The starting design is a nanobody directed at an XRE-family transcriptional regulator from Bacillus.

Target sequence: MKNTSTESTAKKAKTAKKKPQKKPQPHAEFMEISQYLRKVRESKGLTLVDASEKIGIGFVFLSEIERALKAPSTIAIQGIARTYGINECEIALAYRKVPISVLDALTEHKEVLNIIYDVTNNEKITQGIREKFYGDVFEIYSNIVISK

Starting nanobody: QVQLQESGGGLVQAGGSLRLSCAASERTPSVFAMGWFRQGPGKEREFAAAIGWSDGRAYYADSVKGRFTISRDNDKNTVYLQMNSLKPDDTAVYYCAALEFRRPGGGSSGGPSAYWGQGTQVTVSS

Predicted complex (target, then binder):
Amino acid sequence: MKNTSTESTAKKAKTAKKKPQKKPQPHAEFMEISQYLRKVRESKGLTLVDASEKIGIGFVFLSEIERALKAPSTIAIQGIARTYGINECEIALAYRKVPISVLDALTEHKEVLNIIYDVTNNEKITQGIREKFYGDVFEIYSNIVISK
Amino acid sequence: QVQLQESGGGLVQAGGSLRLSCAASERTPSVFAMGWFRQGPGKEREFAAAIGWSDGRAYYADSVKGRFTISRDNDKNTVYLQMNSLKPDDTAVYYCAALEFRRPGGGSSGGPSAYWGQGTQVTVSS
């Protein structure tokens, strides 16, 4: 059986004989973010069809995201944030994902990824040293980018 | 749009303490941290302290670490900076800031990456 992904043809074709299937249940951990995304779409007066086209996903999939039945991909999260003008990082973290552009940057800067991995997992690094490391990063960013 | 109201600055002797407050008009999903920057005489504005809005983790500049403590009251959308063991070098205008994730797609068309308060003067006499 070749099951079409959620972005393909309408679901009307699912009529096989057999025993009732359990209905999909919403993922409790995504309910808050998914309801927020629906409210944002509705506040902008966008239909599922209009929004899904601008995001670059199927409207059925967008409906499933809003009902917490499925989590969006990192690419879909980027499209959602762009289309709604809302915070990509906050959406991504709520789905326990990293924004796609950050993943790309770490791919190009593997030494930074290895440093973060070591700071996180190295048993010889004390909590105090870990806190200093991230404090120094925050200070550098704040002075170079935010202060200006 | 977030508006920030600061209070608590003033004149204090070296070794003394002050507590700054900053109330935000609202909590928005785009703000990930609030904190304090300072601008001393003849200096550029520099980071002093910040606290994460969701996780409550505090971040400090090396120059204030161990002397300043940042805290928050999420119900009041307010952050506090307890400044102890003050030195003359701490003399500055202290600005409250709400740090915002960058907006997607629109670029930085006149919007800063932070919302700023008006600033409050802290003067530490020797």

Residues are numbered sequentially along each chain, not by an antibody scheme. The nanobody lies along a target helix, with its Phe32, Phe47, Ala50, Tyr59 and Leu99 gathered around target Phe138. Its framework covers target Ser142 and Ile146, while CDR3 reaches toward target Arg82 and Gly85. All structures and effects described here are model predictions, untested by experiment. Substitutions are always in the nanobody, and each mutant is built from and compared with the reference, the best design so far.

If we make p.Tyr59Thr + p.Phe101Met + p.Ser113Thr, do we lose predicted affinity? Tyr59, in CDR2, rests on target Tyr134, Gly135 and Phe138. In CDR3, Phe101 meets target Cys89 and Ser113 grazes Val145.

Result: Yes, it falls sharply, and no reliable pose emerges. Removing two aromatic rings may strip away too much packing surface.

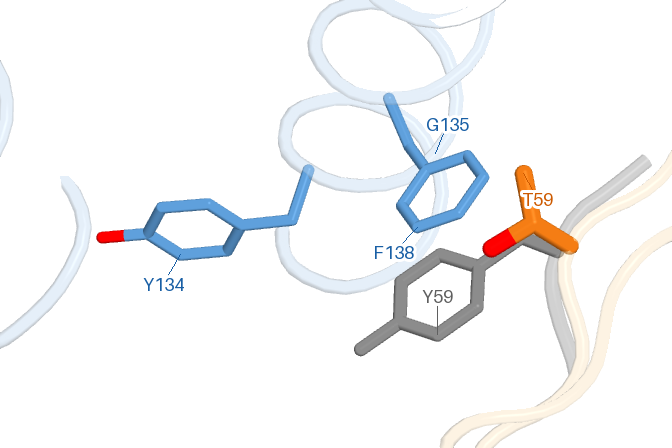
The p.Tyr59Thr substitution beside target Tyr134, Gly135 and Phe138, with the old side chain gray, the new one orange and target residues blue. Only one of the repeated predictions is pictured each time, with dashes for its possible hydrogen bonds; the text follows the consensus of the predictions, so the two can differ.

Is p.Pro29Asn + p.Ser30Arg + p.Ala33Pro predicted to bind less well than the reference? These CDR1 residues only brush target Glu90, Asn87 and Phe138, respectively.

Result: Yes, far less well, with no dependable placement. Such light contacts hardly explain the loss, though relocating a proline could distort the loop.

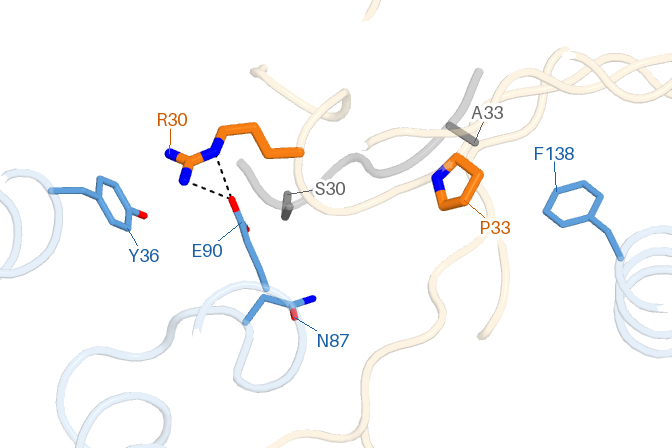
The p.Ala33Pro and p.Ser30Arg substitutions near target Asn87, Glu90 and Phe138.

True or false: p.Ser30Gln + p.Leu99Ile + p.Pro104Ile is expected to bind less tightly than the reference. Ser30 grazes target Asn87. In CDR3, Leu99 lies against target Phe138, and Pro104 against Ala81, Arg82 and Gly85.

Result: False; predicted binding is roughly equal, so the reference stays. Gln30 has no lasting contact, Ile99 reaches target Phe138 and Ile146, and Ile104 keeps only Arg82. Nanobody Arg103 gains a hydrogen bond to the target Gly85 backbone, so gains and losses may cancel.

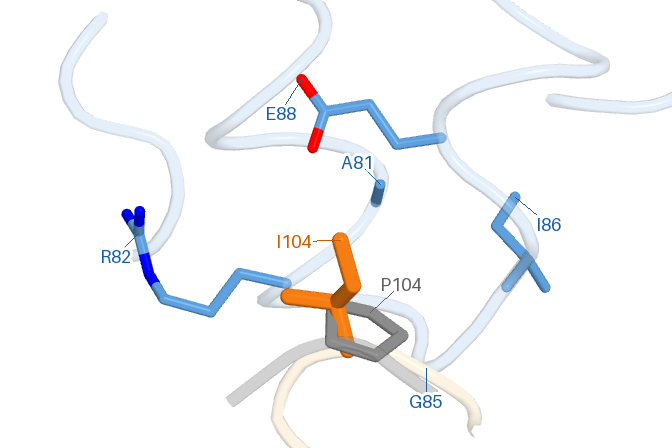
The p.Pro104Ile substitution near target Ala81, Arg82 and Gly85.

Is predicted binding enhanced by p.Ser30Asp + p.Tyr59Ser + p.Leu99Thr? Ser30 skims target Asn87, while Tyr59 and Leu99 both press on Phe138.

Result: No, it is greatly diminished, and the pose is uncertain. Small polar side chains probably cover the target's phenyl ring poorly.

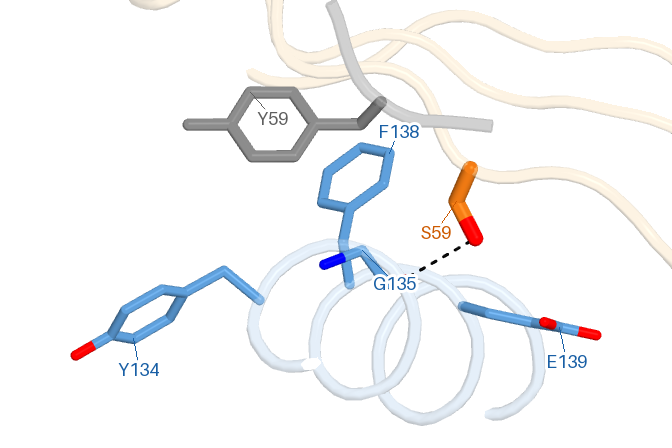
The p.Tyr59Ser substitution beside target Tyr134, Gly135 and Phe138.

In the model, does p.Tyr59Phe + p.Leu99Val + p.Phe101Glu tighten or loosen the complex? Tyr59 and Leu99 flank target Phe138, and Phe101 touches Cys89.

Result: It loosens the modelled complex greatly, leaving no trustworthy pose. Keeping a ring at 59 is not enough here; the missing hydroxyl, the shorter valine or a new charge near target Glu88 and Glu90 could be responsible.

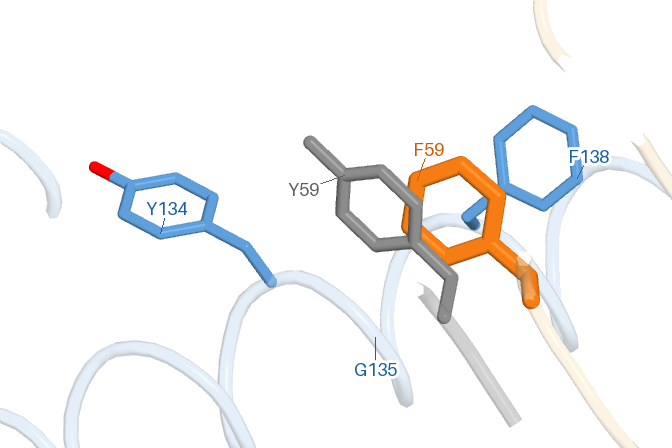
The p.Tyr59Phe substitution beside target Tyr134, Gly135 and Phe138.

If we make p.Leu99Tyr + p.Glu100Gly + p.Pro104Ser, do we lose predicted affinity? Leu99 contacts target Phe138, Glu100 has no regular partner, and Pro104 sits on target Ala81, Arg82 and Gly85.

Result: No, we gain it, and all three substitutions enter the reference. Tyr99 spans target Phe138, Tyr141 and Ser142 and hydrogen-bonds to Ser142, while Gly100 and Ser104 make no stable contact. A larger ring with a polar tip plausibly suits this partly aromatic, partly polar patch, although altered loop flexibility may contribute.

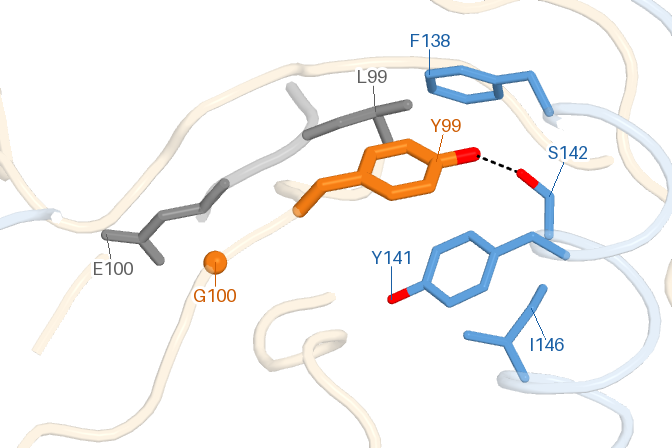
The p.Leu99Tyr and p.Glu100Gly substitutions with target Phe138, Tyr141 and Ser142.

Is p.Arg57Lys + p.Tyr59Lys + p.Pro112Arg predicted to bind less well than the reference? Arg57, in CDR2, has no consistent contact. Tyr59 now rests on target Gly135 and Phe138, and CDR3's Pro112 on Val145.

Result: Yes, much less well, with no settled pose. Both nonpolar contacts are handed to charged side chains, which are probably costly to bury.

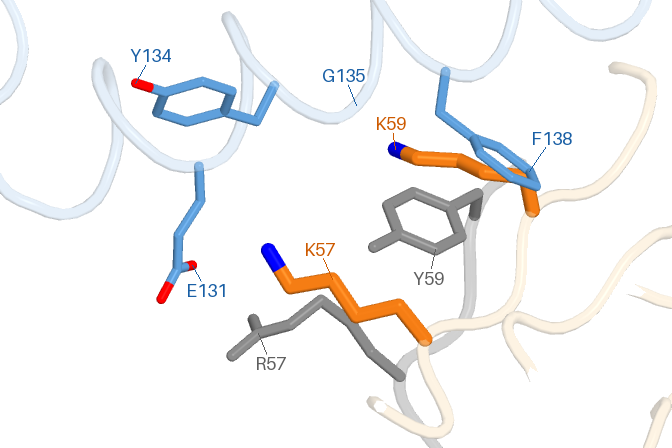
The p.Tyr59Lys and p.Arg57Lys substitutions near target Glu131, Gly135 and Phe138.

True or false: p.Tyr59Trp + p.Tyr99Leu + p.Ser113Arg is expected to bind less tightly than the reference. Both tyrosines touch target Phe138, Tyr99 also hydrogen-bonds to Ser142, and Ser113 brushes Val145.

Result: True, far less tightly, and the model cannot place it reliably. Leucine cannot make that hydrogen bond, but the starting design docks with Leu99, so the bulk of Trp59 or Arg113 is also suspect.

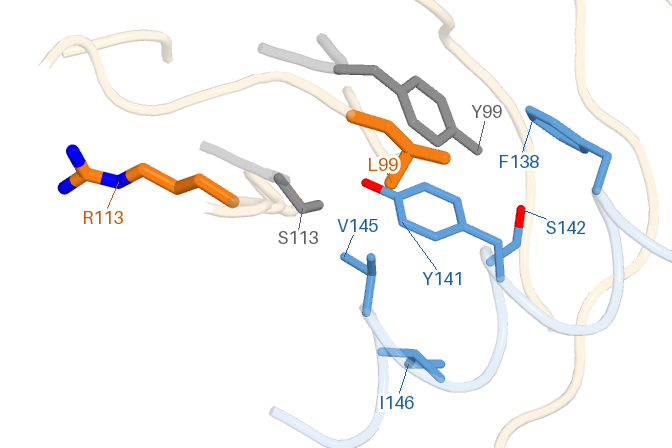
The p.Tyr99Leu and p.Ser113Arg substitutions near target Phe138, Ser142 and Val145.

Is predicted binding enhanced by p.Pro29Ser + p.Tyr59Val + p.Phe101Tyr? In the reference, Pro29 leans on target Ile86, Tyr59 on Gly135 and Phe138, and Phe101 on Asn87.

Result: No, it is strongly diminished, with no convincing pose. Valine is hydrophobic but may be too short to replace the ring.

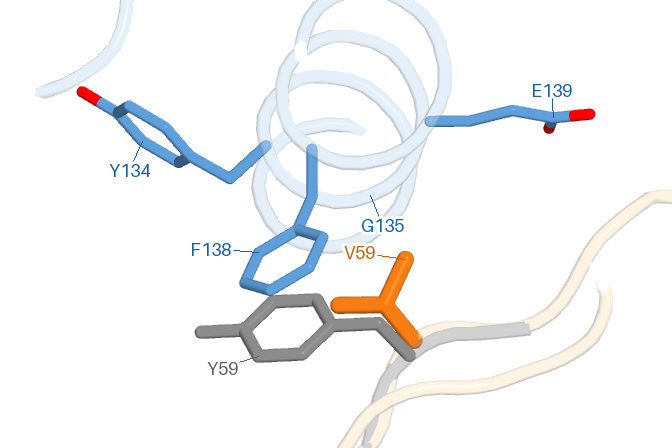
The p.Tyr59Val substitution, overlaid on the reference pose, near target Gly135 and Phe138.

In the model, does p.Tyr59Lys + p.Gly111Leu + p.Pro112Leu tighten or loosen the complex? Tyr59 covers target Gly135 and Phe138. In CDR3, Gly111 skims target Val145 and Pro112 rests on it.

Result: It loosens the modelled complex markedly, and the pose is unresolved. Lysine lacks the flat face that probably lets tyrosine lie close over a helix glycine, and the leucines may also disturb CDR3.

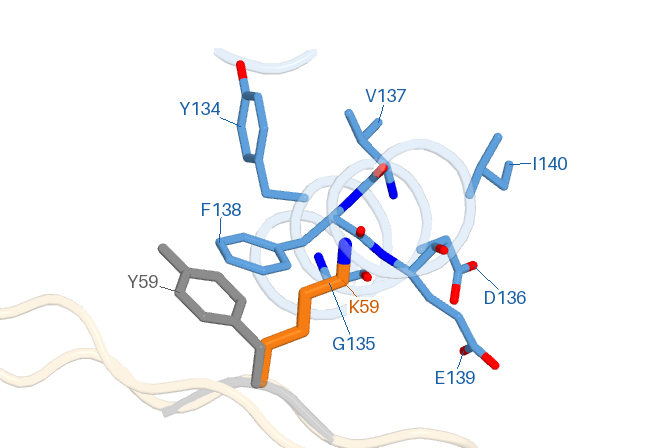
The p.Tyr59Lys substitution, overlaid on the reference pose, near target Tyr134, Gly135 and Phe138.

If we make p.Gly52Ala + p.Tyr99Phe + p.Arg103Ser, do we lose predicted affinity? Gly52, in CDR2, has no steady partner. Tyr99 contacts target Phe138, Tyr141 and Ser142, and CDR3's Arg103 lies near the like charge of target Lys44.

Result: No, it is about the same, and the reference is retained. Ala52 stays free, Phe99 meets target Phe138, Ser142 and Val145, and Ser103 grazes Gly85 and Ile86. Nanobody Phe32 gains target Tyr141, while Phe47 loses Ser142 and Asn143. The Tyr99 hydrogen bond seems dispensable here, perhaps offset by new packing and reduced repulsion.

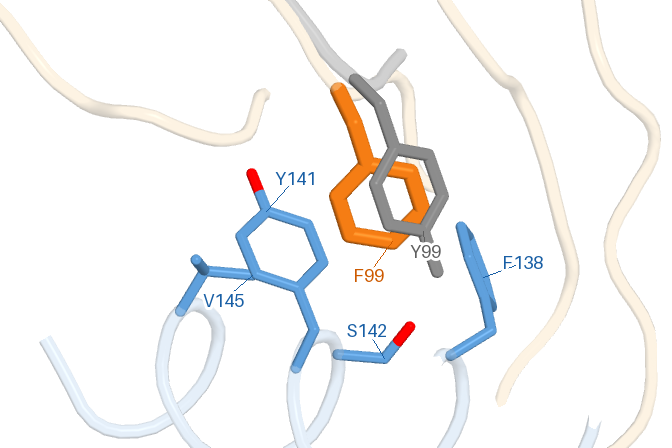
The p.Tyr99Phe substitution with target Phe138, Tyr141, Ser142 and Val145.

Is p.Tyr59Arg + p.Pro112Asp + p.Ser113Thr predicted to bind less well than the reference? Tyr59 lies on target Gly135 and Phe138, Pro112 on Val145, and Ser113 at that valine's edge.

Result: Yes, far less well, without a credible pose. Charges again replace nonpolar contacts, a likely mismatch.

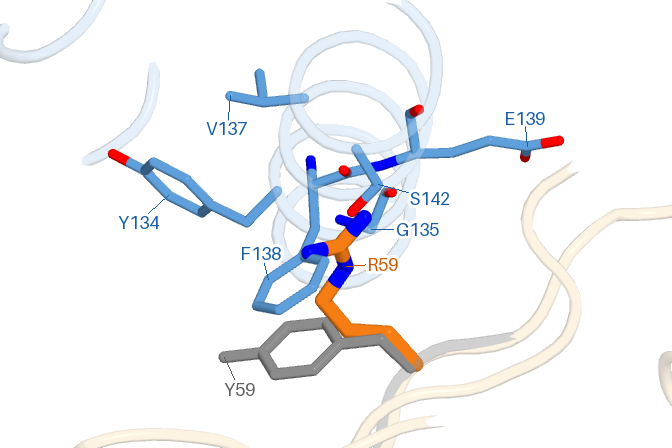
The p.Tyr59Arg substitution, overlaid on the reference pose, near target Gly135, Phe138 and Glu139.

True or false: p.Pro29Leu + p.Ala58Thr + p.Tyr99Ala is expected to bind less tightly than the reference. Pro29 touches target Ile86, CDR2's Ala58 has no regular contact, and Tyr99 spans target Phe138, Tyr141 and Ser142.

Result: True, by a wide margin, and its placement is doubtful. Alanine at 99 probably leaves a gap in the center of the interface.

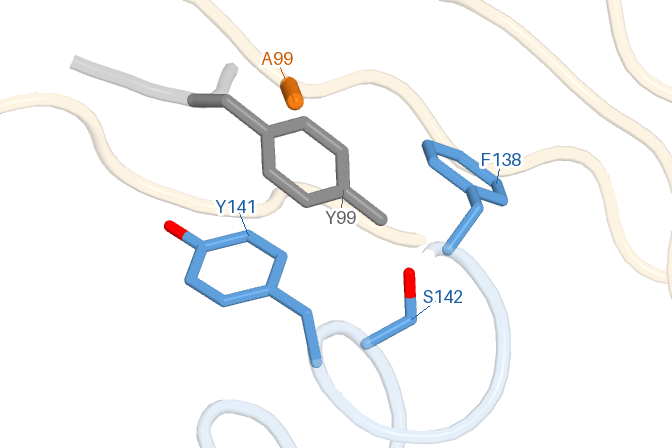
The p.Tyr99Ala substitution beside target Phe138, Tyr141 and Ser142.

Is predicted binding enhanced by p.Ser54Leu + p.Phe101Val + p.Pro112Leu? Ser54, in CDR2, hydrogen-bonds to target Glu90, Phe101 meets Asn87, and Pro112 meets Val145.

Result: No, it is essentially unaltered, so the reference stands. Leu54 lies against target Glu90, Val101 loses contact, and Leu112 just reaches Tyr141. Nanobody Phe37 and Arg45 pick up target Ser147, and Tyr99 adds Ile146, which may compensate.

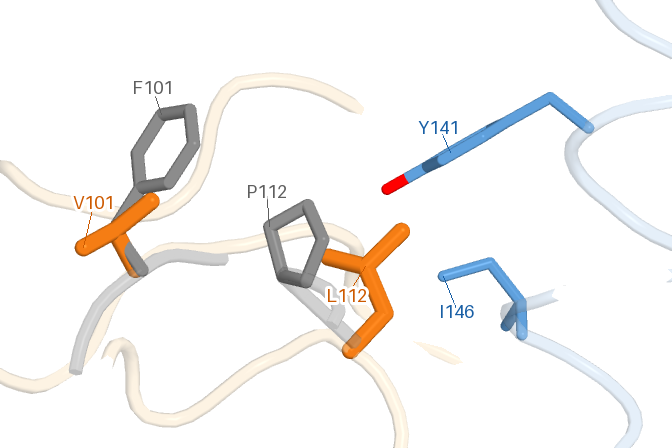
The p.Pro112Leu and p.Phe101Val substitutions with target Tyr141 and Ile146, the old binder overlaid on the new pose.

In the model, does p.Ser30Gly + p.Tyr59Asp + p.Tyr99Ile tighten or loosen the complex? Ser30 brushes target Asn87, and both tyrosines bear on Phe138.

Result: It loosens the modelled complex severely, and no pose is secure. Ile99 has been tolerated in another mutant, which points toward Asp59, an acid close to target Asp136 and Glu139, though losing both rings may matter.

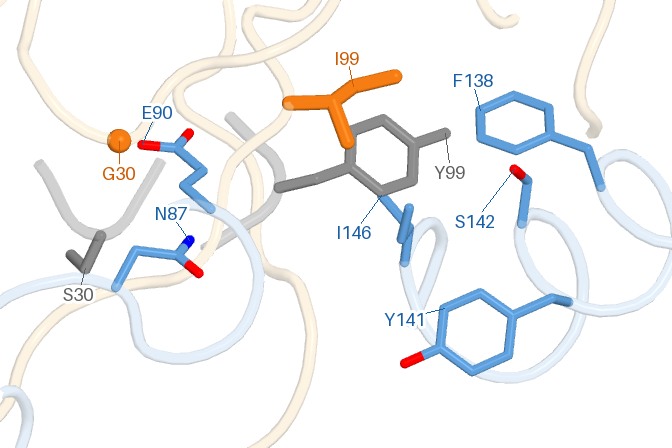
The p.Tyr99Ile and p.Ser30Gly substitutions with target Asn87, Phe138, Tyr141 and Ser142.

If we make p.Phe32Gln + p.Tyr59Val + p.Pro112Ala, do we lose predicted affinity? CDR1's Phe32 now only grazes target Asn87, Tyr59 covers Gly135 and Phe138, and Pro112 touches Val145.

Result: Yes, it drops steeply, with no reliable docking. Two aromatic rings disappear, and their lost packing is a plausible cause.

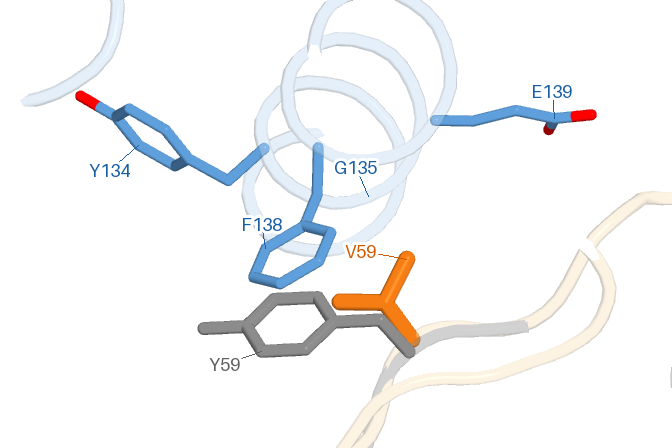
The p.Tyr59Val substitution, overlaid on the reference pose, beside target Tyr134, Gly135 and Phe138.

Is p.Phe32Arg + p.Ser54Leu + p.Tyr99Phe predicted to bind less well than the reference? Phe32 skims target Asn87, while Ser54 and Tyr99 hydrogen-bond to target Glu90 and Ser142, respectively.

Result: Yes, much less well, and the pose is indeterminate. Leu54 and Phe99 have each been tolerated in other mutants, so suspicion falls on Arg32, or on losing both hydrogen bonds together.

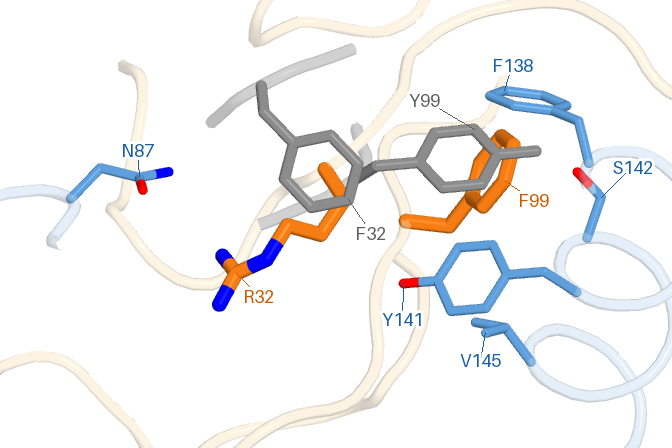
The p.Tyr99Phe and p.Phe32Arg substitutions near target Asn87, Phe138 and Ser142.

True or false: p.Ser30Pro + p.Arg103Ile + p.Ala114Val is expected to bind less tightly than the reference. Ser30 brushes target Asn87, Arg103 sits near target Lys44, and CDR3's Ala114 has no lasting contact.

Result: False; it is predicted to bind more tightly and becomes the reference. The pose shifts: Ile103 settles on target Gly85, Val114 on Val145, and nanobody Phe32 on Tyr141, while Pro30 makes no steady contact. Trading charge repulsion for nonpolar packing is a likely reason, and proline may stiffen CDR1, but the effects cannot be separated.

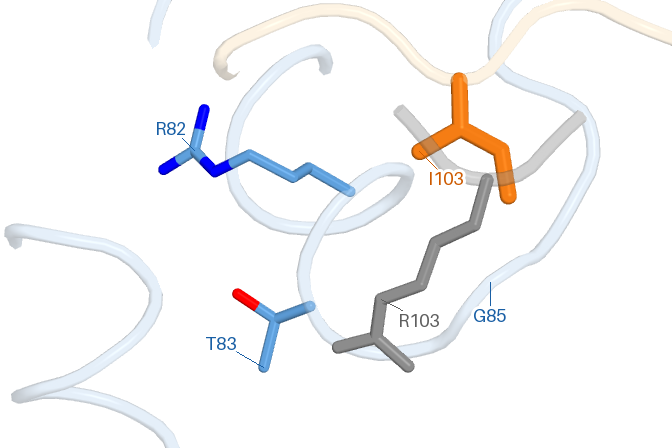
The p.Arg103Ile substitution near target Arg82, Thr83 and Gly85.

This mutant is the best design overall, carrying p.Ser30Pro + p.Leu99Tyr + p.Glu100Gly + p.Arg103Ile + p.Pro104Ser + p.Ala114Val. Its predicted binding is far better than that of the start, although its modelled interface is only moderately certain.

Final nanobody: QVQLQESGGGLVQAGGSLRLSCAASERTPPVFAMGWFRQGPGKEREFAAAIGWSDGRAYYADSVKGRFTISRDNDKNTVYLQMNSLKPDDTAVYYCAAYGFRISGGGSSGGPSVYWGQGTQVTVSS

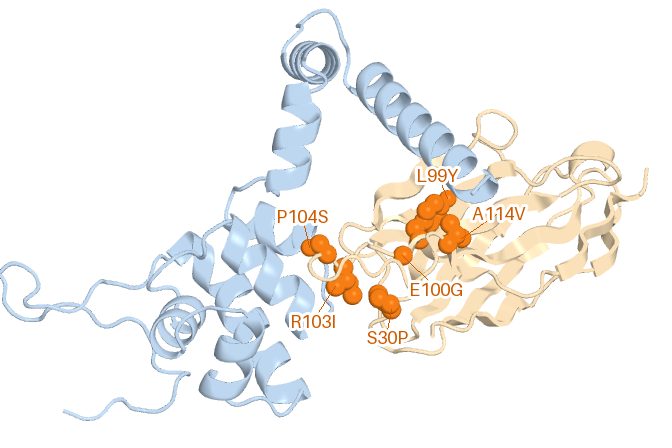
The whole final complex, with the target pale blue, the nanobody pale orange and side chains that differ from the start as orange spheres.

The predictions favor a binder that surrounds target Phe138 with aromatic and small nonpolar side chains, here Ala33, Phe47, Ala50, Tyr59 and Tyr99. Tyrosine looks safest at 59: every mutant replacing it fares far worse, though each carries other substitutions too. Position 99 suits a large hydrophobic residue, preferably a tyrosine that reaches target Tyr141 and Ser142, with nanobody Phe32 also meeting Tyr141.

Nonpolar side chains are favored farther along the helix, where nanobody Phe37 and Trp116 cover target Ile146 and Val114 covers Val145. At target loop residues 85 to 87, nanobody Phe101 and Ile103 supply packing. Polar contacts line the rim, with nanobody Ser54, Arg57, Asp62 and Ser104 pairing with target Glu90, Glu131, Lys132 and Gln78, respectively. The predictions argue against small side chains at 59 or 99, new charges at 32, 59 or 112, and, more tentatively, a positive charge at 103 facing target Lys44.